Shaping a nanobody against HspQ

The binder covers a patch of strands, loops and helix on the heat shock protein HspQ from Motilimonas, where oily side chains lie beside acidic ones.

Target sequence: MTHCKFHMGQLVEHQVHGYRGVIYGVDAAFNLAEQQYQHLLSSGENIMQPWYLVMVDDSNKLAYIAESNLLESDDHEHIRHPMLAYVFAHFNGERYFLNESIH

Starting nanobody: QVQLVESGGGLVQAGGSLRLSCAASGIIFPLFTLAWYRQDPGKQRALVARIEVFGDTNYDDSVKGRFTISRDNAKNTVHLQMNSLKPEDTAVYYCNALNVLSRRDYWGQGTQVTVSS

All structures and outcomes here are computed predictions, presumably reasonable guesses but not measured results. Numbering is sequential along each chain, not by an antibody scheme. Each mutant is made from the current lead, initially the starting nanobody, and compared with it.

Q: Binder Leu31 touches target Met83 and Tyr86, Phe54 touches Asn60, Pro82 and Met83, Asn99 hydrogen-bonds to the target's His103 backbone, and Leu101 contacts Tyr24, Met83, Val87 and Ile102. What does L31T+F54M+N99D+L101V do?

A: It ranks worse and yields no reliable pose. Shrinking several side chains may leave the oily patch around target Met83 poorly covered.

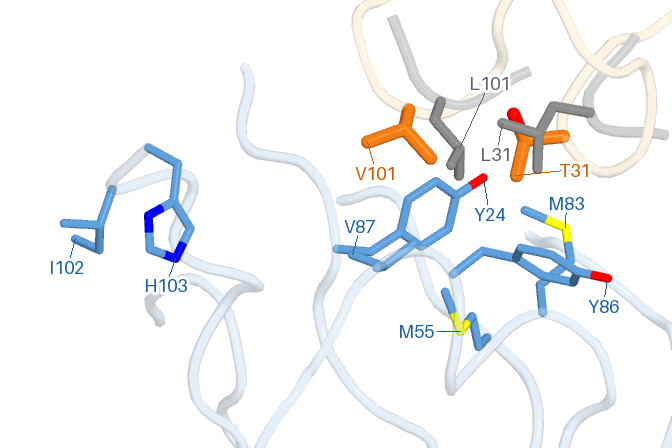
L101V and L31T near target Tyr24, Met83, Tyr86 and Val87, with old side chains gray, new ones orange and target residues blue. Each close-up shows one of several predicted models, with close polar atoms joined by dashes; only those that persist from model to model count as bonds in the text.

Q: Binder Ile28 rests on target Tyr86, and Val53 on Met83. How does I28K+V53L fare?

A: Predicted affinity is about unchanged, and the lead stays. Leu53 still meets target Met83, Lys28 finds no lasting partner, and binder Asn99 loses its hydrogen bond. The Ile28 and Asn99 contacts therefore look dispensable.

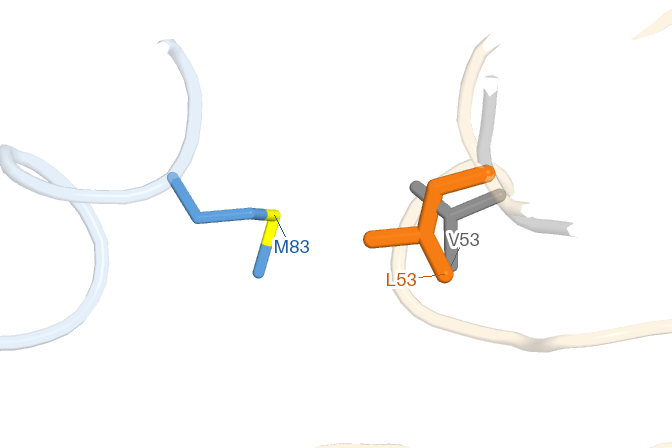
V53L beside target Met83.

Q: In CDR3, Leu98 touches target Gln36, and Val100 touches Leu62 and Met83. What comes of L98R+V100W?

A: The mutant is far inferior by the score, and its placement is uncertain. Valine may fit its site too closely to accept a replacement, though the new charge could also matter.

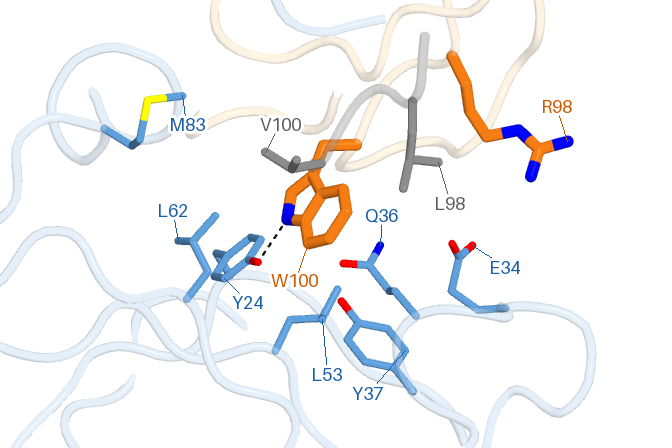
V100W and L98R near target Gln36, Leu62 and Met83.

Q: Binder Arg103 forms salt bridges with target Asp27 and Glu34 and lies against Leu53. Ile28 meets target Tyr86, while Val53 and Val100 share Met83. What about I28Q+V53E+V100L+R103Q?

A: Predicted affinity decreases sharply, with no dependable pose. Glutamine cannot form salt bridges, and glutamate is a poor neighbor for methionine, so either could contribute.

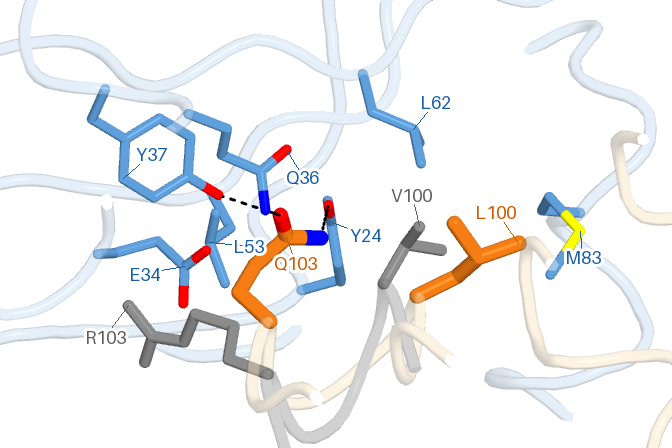
R103Q and V100L near target Glu34, Leu53, Leu62 and Met83.

Q: What happens with V53A+R103K, which trims the valine on target Met83 and puts lysine in place of the arginine bridging Asp27 and Glu34?

A: It ranks worse, and the model cannot place it with confidence. Lysine keeps the charge but may not span both acids as arginine's broad tip does. Alanine also offers less surface.

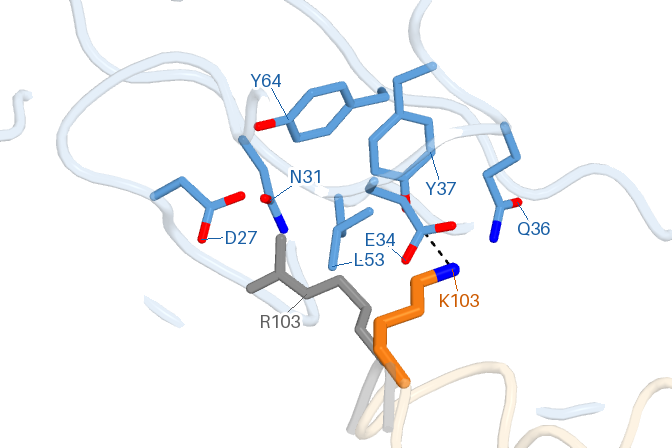
R103K near target Asp27, Glu34 and Leu53.

Q: How does F54L+R103H compare, changing the ring on target Pro82 and Met83 along with the partner of Asp27 and Glu34?

A: By the score it is far inferior, and no clear pose emerges. Histidine is shorter than arginine and mostly neutral, so it probably serves the acids poorly.

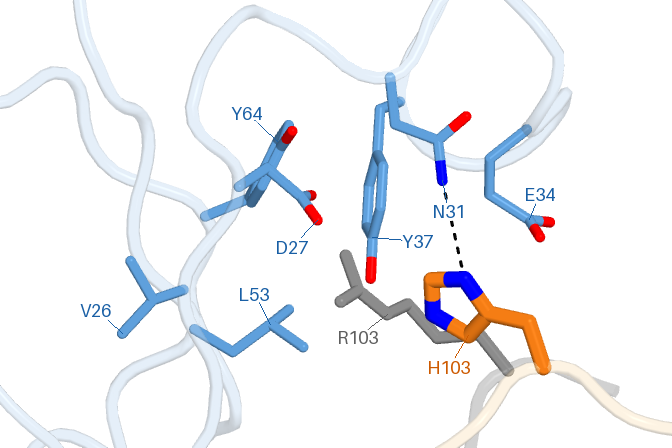
R103H near target Asp27, Glu34 and Leu53.

Q: Binder Leu31 lies on target Met83 and Tyr86, and Val100 on Leu62 and Met83. What follows from L31I+V100N?

A: A large decrease in predicted affinity follows, and the pose is unresolved. Asparagine brings an amide to an oily site, plausibly a greater disturbance than exchanging leucine for its isomer.

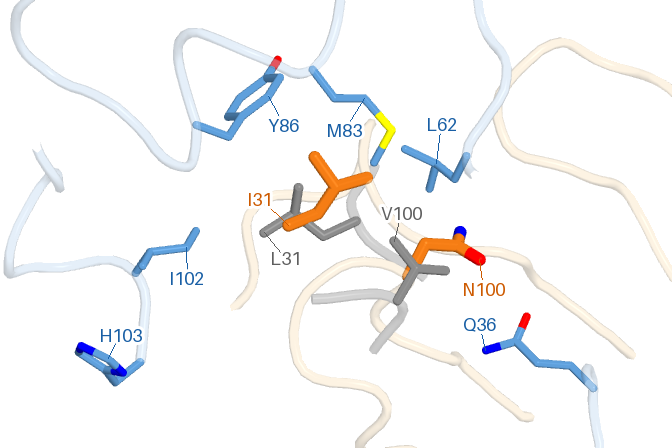
V100N and L31I near target Leu62, Met83 and Tyr86.

Q: Binder Phe54 covers target Pro82 and Met83, while Leu101 reaches Tyr24, Met83, Val87 and Ile102. What is the effect of F54P+L101R?

A: This mutant ranks far worse and has no trustworthy pose. Arginine would carry a charge into hydrophobic surroundings, while proline removes the aromatic ring and constrains CDR2.

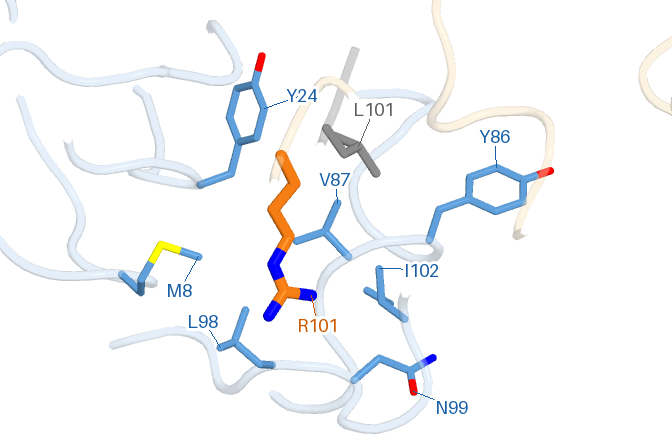
L101R near target Tyr24, Val87 and Ile102.

Q: Binder Thr33 only grazes target Gln36, Ile28 meets Tyr86, Phe54 covers Pro82 and Met83, and Arg103 pairs with the acids. Where does I28L+T33H+F54K+R103N land?

A: It is far inferior by the score, without a settled pose. Losing both the ring and the salt bridges is a likely cause.

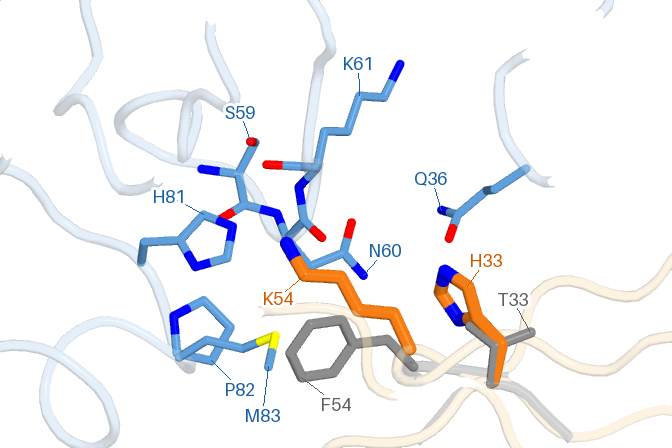
F54K and T33H, laid onto the earlier design's pose, near target Gln36, Asn60, Pro82 and Met83.

Q: And F54L+L98F, which moves an aromatic ring from the site on target Pro82 and Met83 to the site on Gln36?

A: Predicted affinity decreases, and the binder's position is unclear. Leucine may cover the target less well than a flat ring, but neither mutation is tested alone.

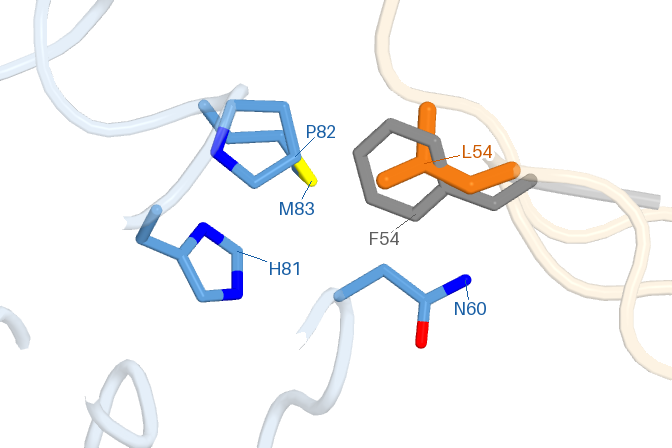
F54L near target Asn60, Pro82 and Met83.

Q: I28R+R103Y puts arginine at the position touching target Tyr86 and tyrosine at the one facing Asp27 and Glu34. What results?

A: The mutant ranks far worse, with no convincing pose. Since a positive residue at 28 was tolerated in I28K+V53L, suspicion falls on the missing Arg103.

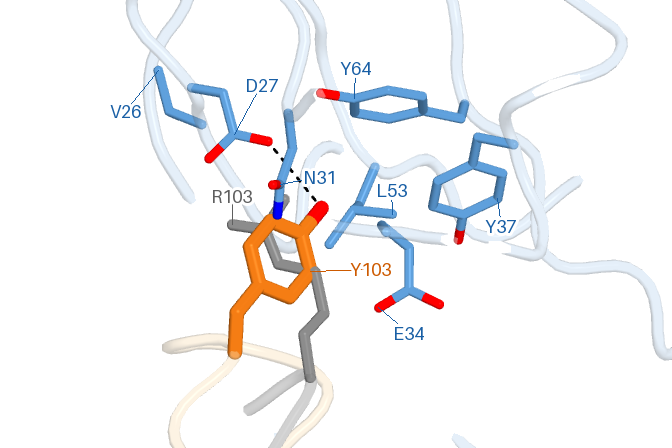
R103Y near target Asp27, Glu34 and Leu53.

Q: Binder Asn99 bonds to the target's His103 backbone, and binder Arg103 to Asp27 and Glu34. How does N99I+R103K do?

A: Predicted affinity decreases greatly, and the pose is indeterminate. Lysine again seems an incomplete substitute for arginine, and isoleucine may additionally disturb the shape of CDR3.

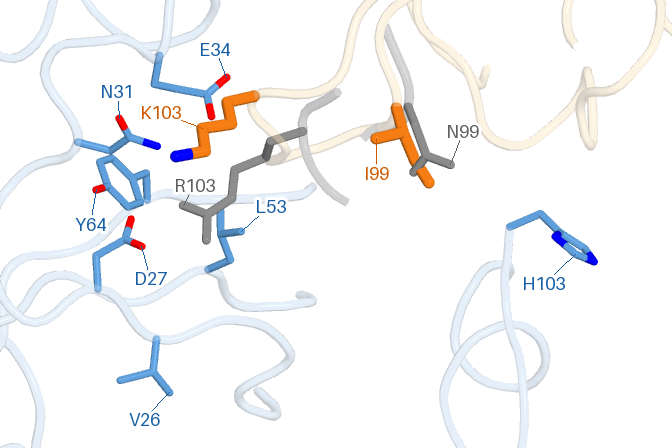
R103K and N99I, laid onto the earlier design's pose, near target Asp27, Glu34 and His103.

Q: Binder Leu31 and Val53 share target Met83, Leu98 touches Gln36, and Asn99 bonds to His103. What does L31N+V53T+L98A+N99Y bring?

A: It is far inferior by the score and cannot be placed reliably. Hydrophobic surface is removed from all three loops, and those losses may add up.

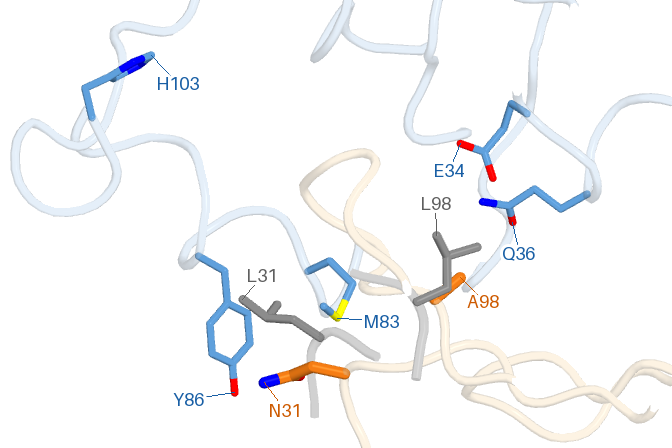
L31N and L98A near target Gln36, Met83 and Tyr86.

Q: What about L31P+L98W, changing the leucine on target Met83 and Tyr86 and the leucine on Gln36?

A: It ranks better and becomes the current lead. Trp98 lies against target Glu34, Gln36 and Tyr37 and hydrogen-bonds to Glu34, while Pro31 just brushes Met83.

The pose shifts. Binder Pro30 now meets target Tyr86, and Arg50 and Arg103 gain hydrogen bonds to Gln36 and Tyr37, respectively. Binder Val53 and Val100 slip from Met83, and Asn99 loses its bond. Tryptophan's broad ring and NH donor probably suit this polar loop, though proline may also drive the shift.

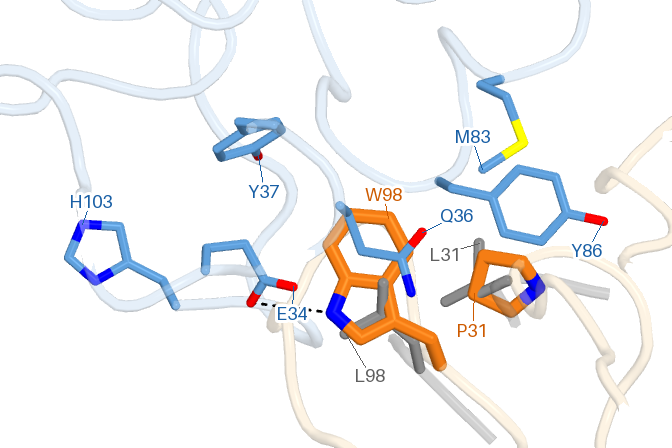
L98W and L31P near target Glu34, Gln36, Tyr37 and Met83.

Q: In this lead, Arg50 hydrogen-bonds to target Gln36, Val53 skims Met83, Ser102 has no regular partner, and Asp105 sits near the like-charged Glu34. What does R50P+V53P+S102T+D105A do?

A: Predicted affinity increases greatly, and all four mutations pass into the current lead. Pro53 settles on target Leu62, Pro50 lightly touches Gln36, and Thr102 and Ala105 make no consistent contact. Binder Glu52 now lies against target Leu62 and bonds to its backbone, and framework Leu47 reaches Gln36.

The costs are the contacts of binder Trp98 with Gln36 and Leu101 with Met83, plus the Arg103 bond to Tyr37. Relieved charge repulsion and a reshaped CDR2 are both plausible explanations, and they cannot be separated here.

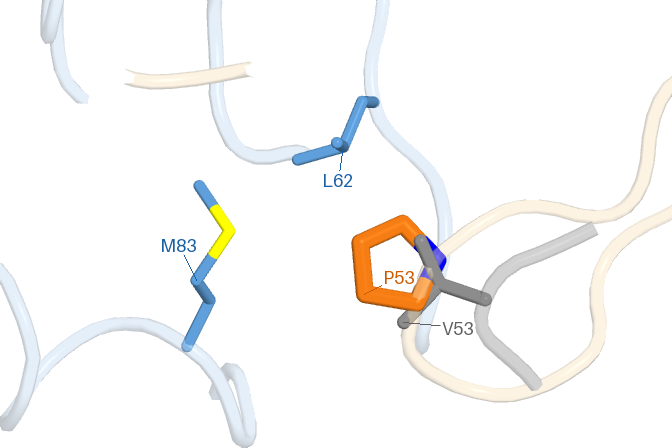
V53P near target Leu62 and Met83.

Q: Binder Phe32 has no stable target contact, while Trp98 rests on target Ala33 and Glu34 and bonds to Glu34. How does F32S+W98Y fare?

A: It ranks far worse, so the lead stays. Tyr98 keeps the hydrogen bond and touches target Gln36 rather than Ala33, Ser32 stays uninvolved, and binder Asp56 gains a salt bridge to Lys61. However, Leu47 and Glu52 lose their contacts with target Gln36 and Leu62. The smaller ring may seat the binder differently, or Phe32 may have supported the loops from within.

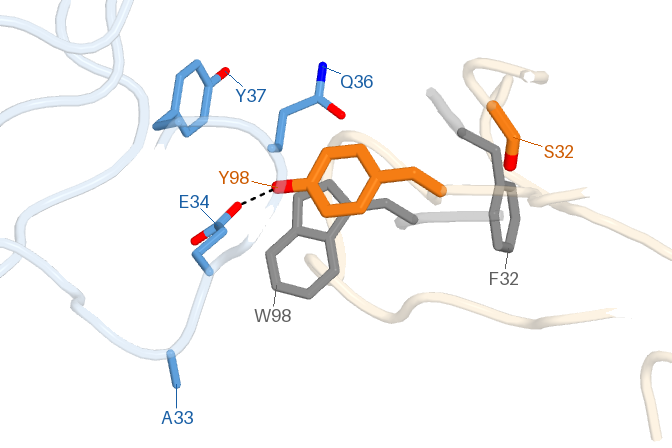
W98Y and F32S near target Ala33, Glu34 and Gln36.

Q: Binder Phe54 now covers target Pro82, Met83 and Tyr86, with a backbone hydrogen bond to Asn60, and Leu101 touches Tyr24 and Val87. What comes of F54G+L101F?

A: The mutant is inferior by the score and is set aside. Phe101 adds target Met55, Met83 and Tyr86 to its contacts, but Gly54 retains only the backbone bond. Binder Glu52 and Pro53 stop resting on target Leu62, and Pro53 meets Met83 as Val100 leaves it. The extra reach at 101 apparently fails to repay the lost ring at 54.

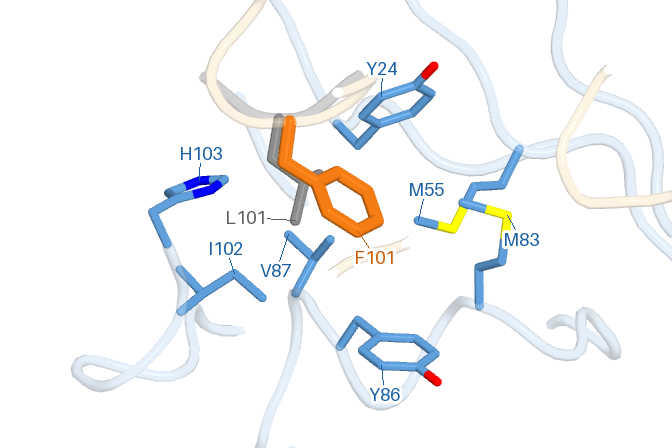
L101F near target Tyr24, Met55, Met83, Tyr86 and Val87.

Q: Neither Pro31 nor Leu34 of the binder keeps in touch with the target in the current lead. What is the effect of P31L+L34M?

A: Predicted affinity increases, and the mutant becomes the current lead. The restored Leu31 lies against target Tyr86, while Met34 makes no regular contact. Binder Glu52 gains a hydrogen bond to target Gln36, Pro53 reaches Met83, and Val100 trades Leu62 for Tyr24. Arg103 no longer rests against Glu34 but keeps the salt bridge. Leucine's reach probably helps, although Met34 could act indirectly.

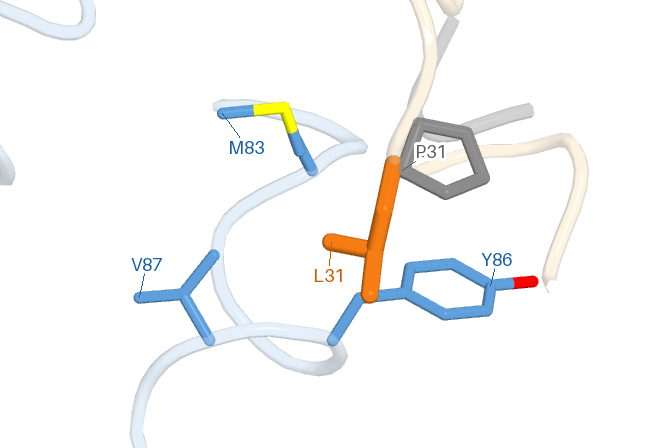
P31L near target Met83, Tyr86 and Val87.

That mutant is the best design overall. It ranks far better than the start, has a confidently predicted interface, and carries L34M+R50P+V53P+L98W+S102T+D105A, with position 31 back at leucine.

Final nanobody: QVQLVESGGGLVQAGGSLRLSCAASGIIFPLFTMAWYRQDPGKQRALVAPIEPFGDTNYDDSVKGRFTISRDNAKNTVHLQMNSLKPEDTAVYYCNAWNVLTRRAYWGQGTQVTVSS

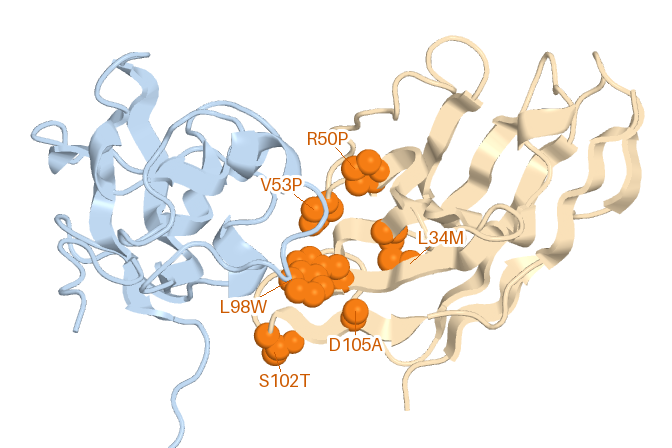
The whole final complex, with the target pale blue, the binder pale orange and side chains that differ from the start as orange spheres.

Q: What does this target want from a binder?

A: The predictions favor hydrophobic cover over target Tyr24, Leu62, Pro82, Met83, Tyr86 and Val87. The binder supplies it with an aromatic ring at 54, compact Pro53 and Val100, leucines at 31 and 101, and Pro30.

On the acidic side, they favor Arg103 bridging target Asp27 and Glu34, and Trp98 lying on Ala33 and Glu34 while donating a hydrogen bond. Binder Glu52 bonds to target Gln36 and the Leu62 backbone, Asp56 pairs with Lys61, and Leu47 and Pro50 rest against Gln36.

They disfavor polar or charged side chains at binder positions 100 and 101, and probably an acid at 105 near target Glu34. Every mutant replacing Phe54, Val100, Leu101 or Arg103 ranks worse, even with similar side chains. Because each mutant combines mutations, these preferences remain inferences.